Interviewer: A target leucine, flanked by hydrophobic side chains from a minibinder, sits in the middle of this site. The target is an HTH arsR-type domain-containing protein from Bacillus.

Its sequence is: MIALKNDRNVKGISEENVDLLKVMAHPVRLQIVNELMHHKKCNVTQLTEILRLPQSTVSQHLSKLRRTVLRTERRGLEVHYYIDNAKARQIVGILGF

The 86-residue starting binder is: SMQDEIDEAFEMLFALLRAMFAGDRGDPEATGALREMARDVREAIEDLLRRARRPEDKEELRGMMAIFEQFDEAAQDIIRRARAAQ

How do they meet?

Designer: That leucine is target L21, and binder F10, L13 and F14 surround it from helix 1. Further along, binder L17, M20 and F21 cover target Q90, I91 and I94, while binder D7 forms a salt bridge with target K22. Helix 3 reaches target A25, L30 and L95. Every structure here is computed, and every outcome reflects a predicted interface rather than a measured affinity.

Interviewer: With the starting binder as the current lead, what does F14N in helix 1 do?

Designer: Predicted binding is reduced. The phenylalanine lies against target N17 and L21, and with asparagine the model cannot place the binder reliably. A small polar amide is probably a poor substitute for a ring covering a leucine.

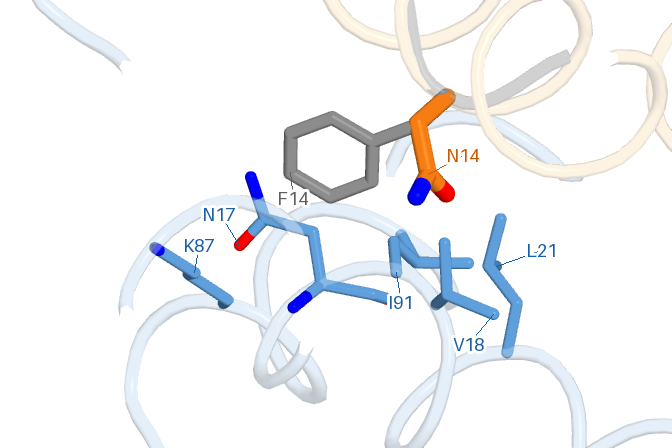
F14N is overlaid on the earlier pose, with the old side chain gray, the new one orange, and target N17, V18, L21, K87 and I91 blue. Here and below, any dashes link polar atoms that lie close in one sampled model; the text counts only contacts that most of the models share.

Interviewer: And F14W, which keeps an aromatic ring?

Designer: It also underperforms in silico, with no dependable arrangement of the complex. Aromatic character alone seems insufficient beside target N17 and L21, where the larger indole may not fit.

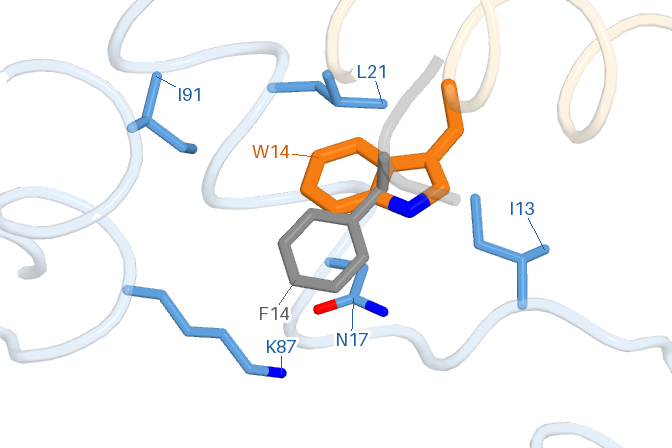
F14W is shown with target I13, N17, L21, K87 and I91.

Interviewer: What about E11D, on the same helix?

Designer: By the model, that variant is less likely to bind. Binder E11 rests on target V18, whereas the aspartate version has no trustworthy pose. The charge is the same, so the missing methylene may matter for reaching the valine.

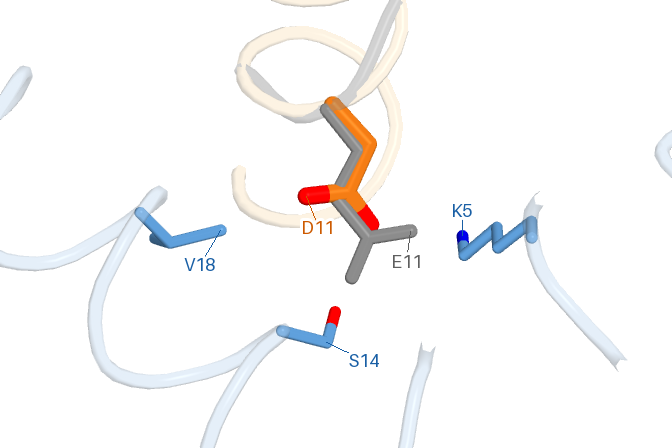
E11D is overlaid on the earlier pose beside target K5, S14 and V18.

Interviewer: How does G63V in helix 3 fare?

Designer: It underperforms the current lead in silico. The glycine only grazes target A25, and valine leaves the docking uncertain. Glycine is usually a poor helix former, but here its lack of a side chain may let the two proteins approach closely.

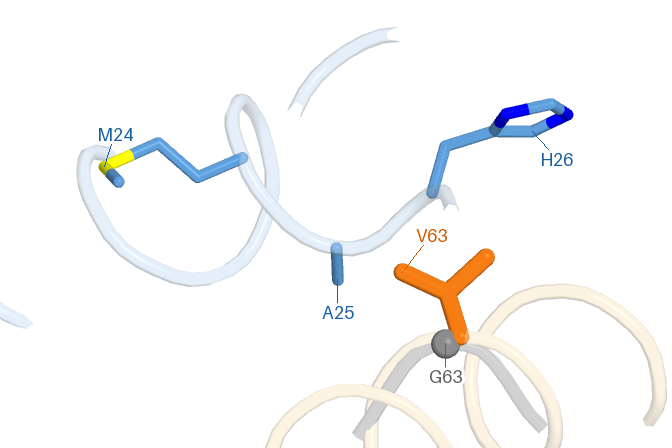
G63V is overlaid on the earlier pose beside target M24, A25 and H26.

Interviewer: What happens with L17V in helix 1?

Designer: Predicted binding falls. Binder L17 sits against target I91, and the variant finds no convincing placement. Valine is shorter and branches next to the backbone, which could cost both reach and helix stability.

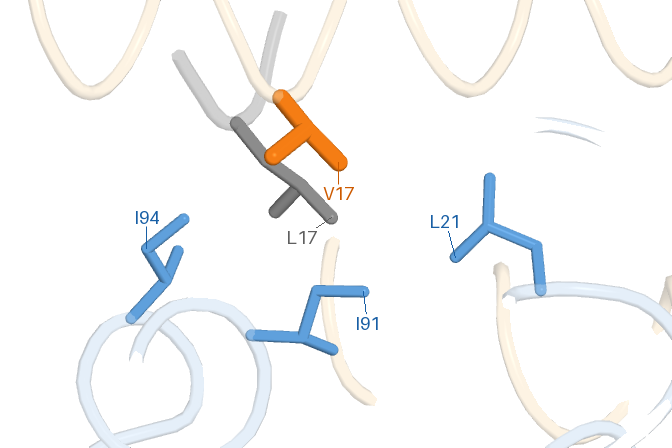
L17V appears with target L21, I91 and I94.

Interviewer: Suppose Q3Y, E11D and I67F come together?

Designer: The combination underperforms in silico. In the current lead, binder Q3 brushes target K22, binder E11 meets target V18, and binder I67 in helix 3 lies on target A25 and L30. The variant's contacts are too uncertain to read. E11D is unfavorable alone, so this says little about the two aromatic replacements.

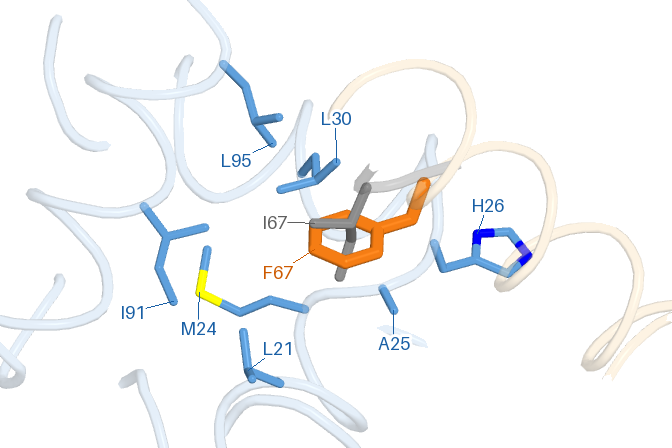
I67F is shown among target L21, M24, A25, H26, L30, I91 and L95.

Interviewer: And E59L in helix 3?

Designer: The model makes binding less likely. Binder E59 has only a glancing contact with target H26, and the leucine variant does not settle into a clear complex. So faint a contact does not explain the loss.

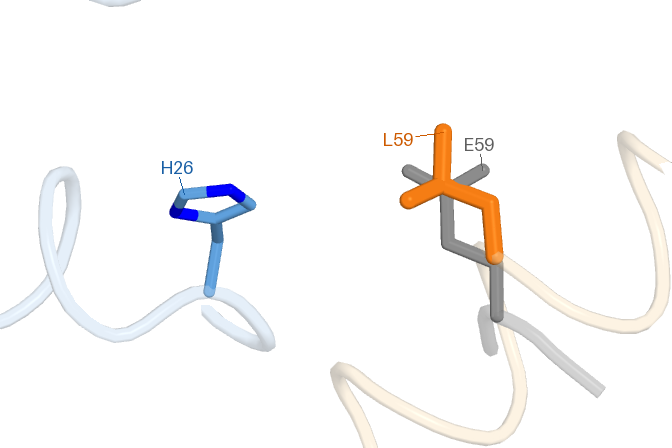
E59L appears beside target H26.

Interviewer: Back in helix 1, what does F14V give?

Designer: It reduces predicted binding. The ring's packing against target N17 and L21 gives way to an unresolved pose. Since asparagine, tryptophan and valine all fall short, I infer that this position suits phenylalanine's particular size and shape.

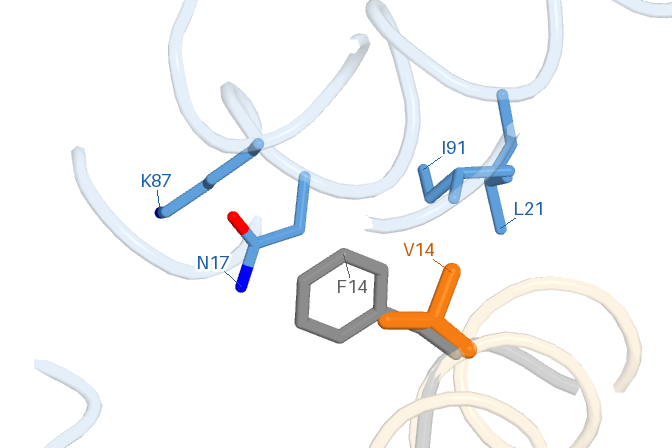
F14V is overlaid on the earlier pose with target N17, L21, K87 and I91.

Interviewer: What about A74I in helix 3?

Designer: This variant underperforms in silico, so the starting binder remains the current lead. Alanine already touches target L95, and with isoleucine the binder's position becomes doubtful. There may be room for little more than a methyl group.

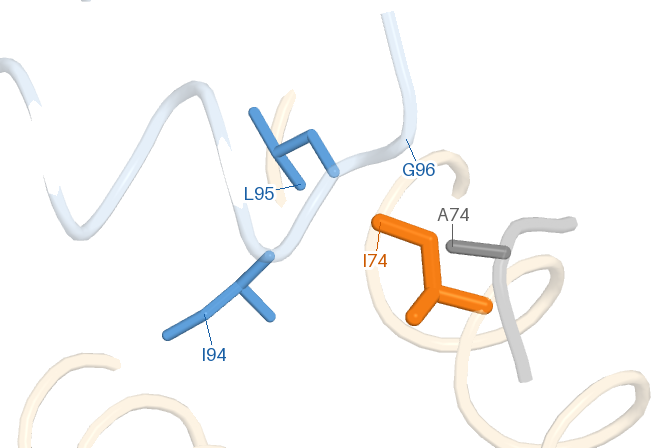
A74I is overlaid on the earlier pose near target I94, L95 and G96.

Interviewer: And A66F, on that same helix?

Designer: Predicted binding is greatly improved, and this becomes the current lead. Alanine makes no lasting contact, but phenylalanine reaches target H26, P27 and L30, where a loop runs into a helix. Its broad face plausibly suits the histidine and proline rings while covering the leucine. Nearby, binder I67 trades target L30 for M24, and binder F10 loses target A25.

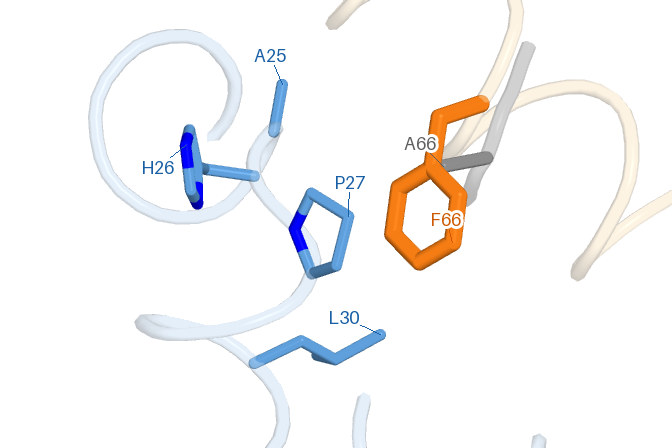
A66F is shown with target A25, H26, P27 and L30.

Interviewer: With binder F66 in place, how does G63V behave?

Designer: It underperforms the current lead by a wide margin in silico. Again the glycine skims target A25, and again valine leaves no credible pose. The same result in both backgrounds supports the idea that space is tight here.

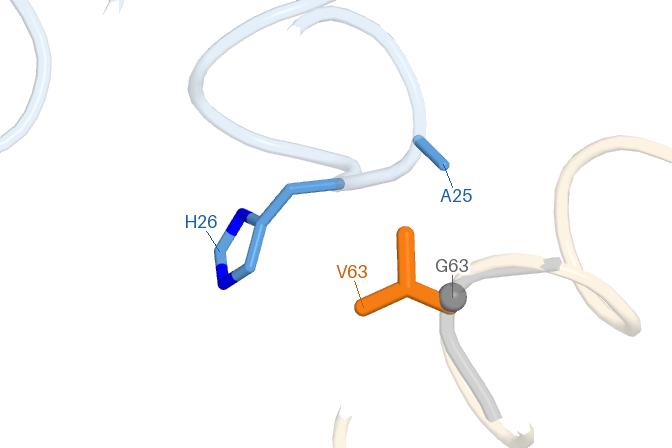
G63V is overlaid on the earlier pose next to target A25 and H26.

Interviewer: What comes of combining D7I, F66L and Q70E?

Designer: Predicted binding is sharply reduced. Isoleucine at binder position 7 gives up the salt bridge to target K22, and leucine at 66 keeps target P27 but loses H26 and L30. Glutamate at 70 retains target L95 and adds L30. The binder also shifts, bringing its E11 and F14 onto target I13 and breaking a hydrogen bond from its E11 to target S14. The lost charge pair and ring are both plausible causes, but their effects cannot be separated.

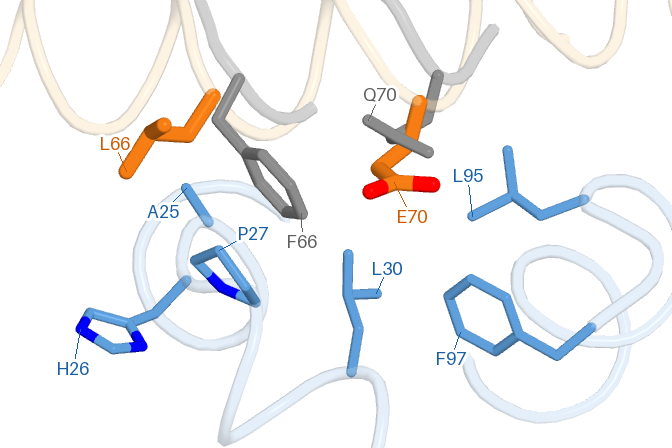
Q70E and F66L appear with target A25, H26, P27, L30, L95 and F97.

Interviewer: How about the charge reversal D77R in helix 3?

Designer: It strongly outperforms in silico and joins A66F in the current lead. Aspartate has no stable partner on the target, whereas arginine donates a hydrogen bond to the backbone of target L95. That residue ends a helix, where free carbonyls should suit a long, positive side chain. Binder F14 also gains target K87, and binder I78 gains target I94, so the benefit may extend beyond the hydrogen bond.

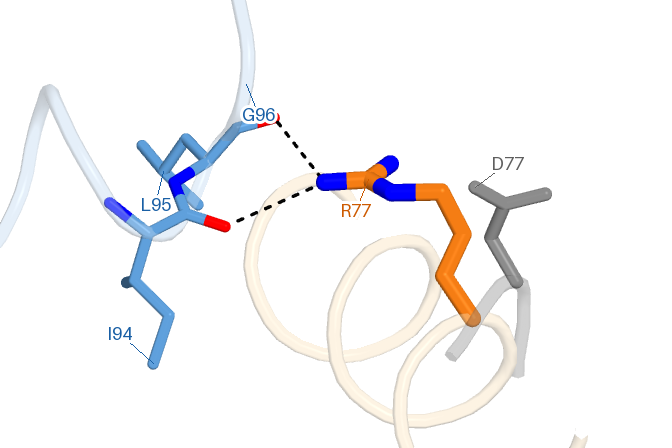
D77R is shown beside target I94, L95 and G96.

Interviewer: What do E11R, I67L and E73R do together?

Designer: Predicted binding is improved, and all three carry forward into the current lead. Binder position 11 exchanges a hydrogen bond to target S14 for packing on the target loop residues V10 and I13, probably helped by arginine's long stem. Leucine at 67 keeps target A25 and moves from target M24 to L21. Position 73 has no persistent contact either way.

Elsewhere, binder F10, F14 and A15 pick up target A25, I13 and N9 respectively, while binder E60 stops packing against target K22. Fuller coverage of the loop may explain the gain, though no single replacement can take the credit.

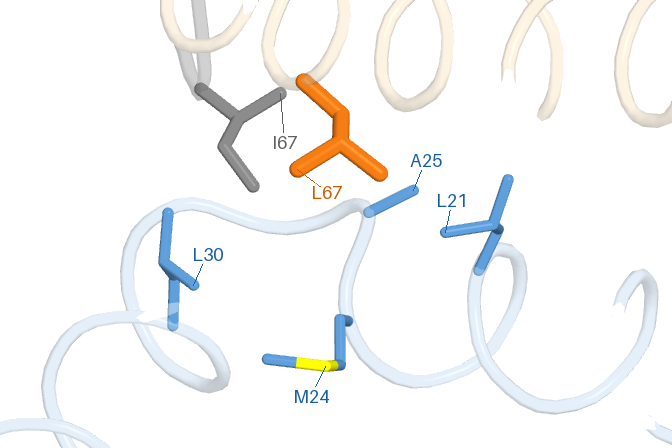
I67L appears with target L21, M24, A25 and L30.

Interviewer: And R18V with Q70L and R77M?

Designer: Predicted binding is essentially unchanged, so the current lead stays. In that lead, binder R18 hydrogen-bonds to the backbone of target R8 and K11 and leans on target I13, while binder R77 now bonds to the backbone of target I94. Valine and methionine keep none of this, and leucine at 70 touches target L95 as glutamine does.

Binder R11 gains target V18 and binder M12 gains target V10, while binder A15 and D24 let go of target N9 and I94. New packing may offset the losses, but neither R18 nor R77 looks indispensable to the binder in this combination.

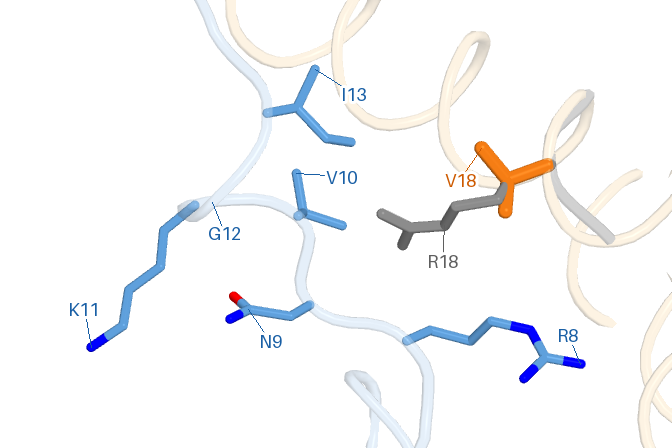
R18V is shown along target R8, N9, V10, K11, G12 and I13.

Interviewer: What does E8H in helix 1 change?

Designer: It runs about level with the current lead in silico and is not kept. Glutamate hardly reaches target V10, while histidine rests against it. Binder R11 adds target V18 and a hydrogen bond to the backbone of target I13, but binder F10 loses target A25. Extra contacts need not add up to a better prediction.

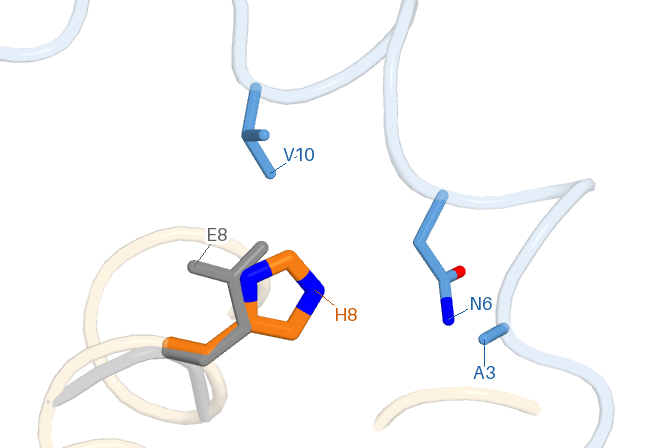
E8H appears near target A3, N6 and V10.

Interviewer: What if E8H comes with R18E and R62E?

Designer: By the model, binding is about as likely as before, and the current lead stands. This time the histidine lies against target L4 and D7, hydrogen-bonding to the latter. Glutamate at binder position 18 leaves the target loop for a salt bridge with target K87, and position 62 in helix 3 remains without a regular partner. Binder R11 again gains target V18 and the I13 backbone, while binder A15 and D40 lose their packing on target N9 and K5. It looks like an even trade.

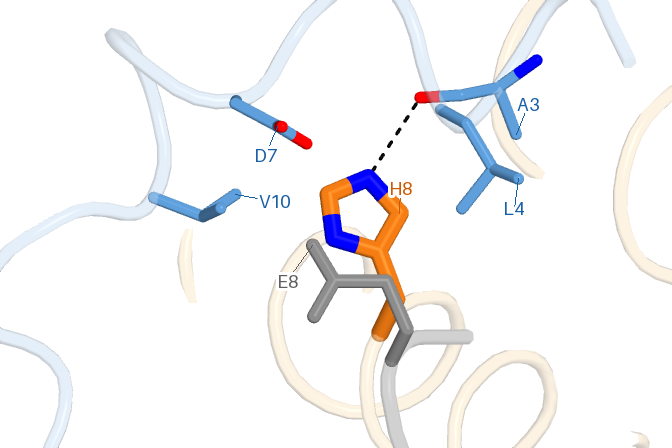
E8H is shown with target A3, L4, D7 and V10.

Interviewer: How does A44I in helix 2 compare?

Designer: It makes no appreciable difference to predicted binding and is not adopted. Alanine and isoleucine both just brush target I2, so the added bulk apparently buries little.

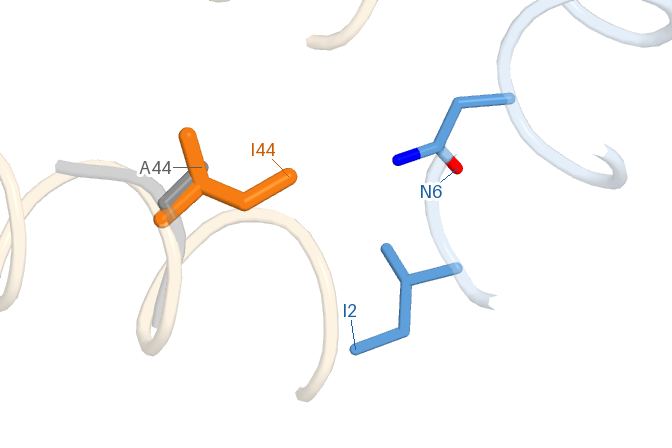
A44I appears beside target I2 and N6.

Interviewer: And F21L in helix 1?

Designer: The variant roughly matches the current lead in silico without displacing it. Leucine covers target Q90 and I94 as phenylalanine does, although binder D40 loses its packing on target K5. This patch seems to accept a sizeable hydrophobic side chain with or without a ring.

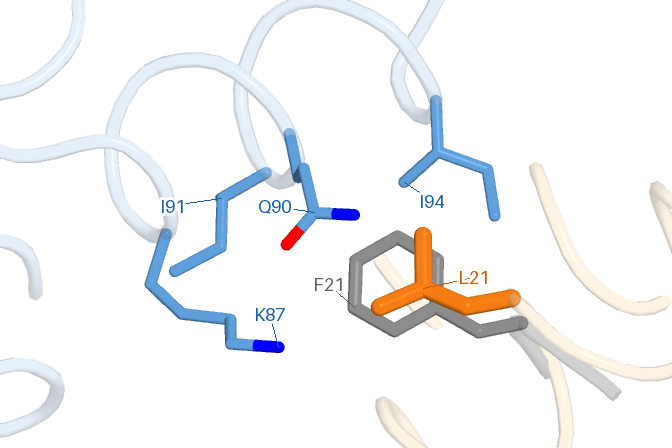
F21L is shown with target K87, Q90, I91 and I94.

Interviewer: Which design ranks highest overall?

Designer: The one carrying E11R, A66F, I67L, E73R and D77R. It far outperforms the starting binder in silico, and its interface is predicted with confidence.

Its sequence is: SMQDEIDEAFRMLFALLRAMFAGDRGDPEATGALREMARDVREAIEDLLRRARRPEDKEELRGMMFLFEQFDRAAQRIIRRARAAQ

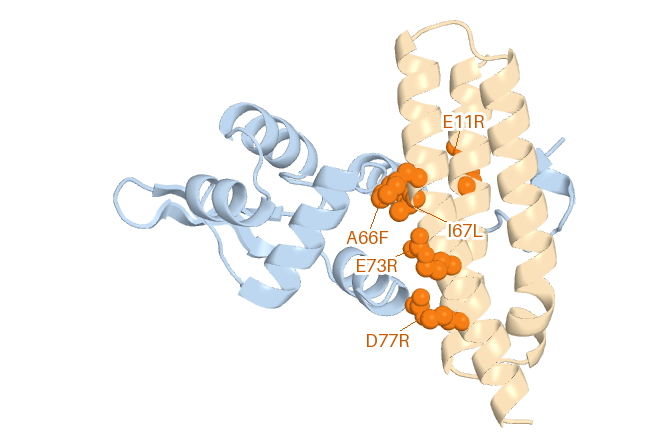
The whole complex shows the target in pale blue and the binder in pale orange, with E11R, A66F, I67L, E73R and D77R as orange spheres.

Interviewer: So what does this target want from a binder?

Designer: The predictions favor a closely fitted hydrophobic face across helices 1 and 3. Binder F10, L13, F14, L67 and F71 gather around target L21, with phenylalanine preferred at 14. Leucine at binder position 17 reaches target I91, and either phenylalanine or leucine at 21 covers target I94. The clearest gains come from phenylalanine at 66, against target H26, P27 and L30, and from arginine in place of aspartate at 77, by the helix end at target I94 and L95.

Around that core, the favored design keeps its acidic D7 and E60 beside target K22 and lays its R11 along the target loop. Binder positions 8, 18 and 44 appear more forgiving. The predictions argue against shortening the side chains at 11, 14 or 17, putting tryptophan at 14 or leucine at 59, and placing branched residues at 63 and 74, where they favor glycine and alanine.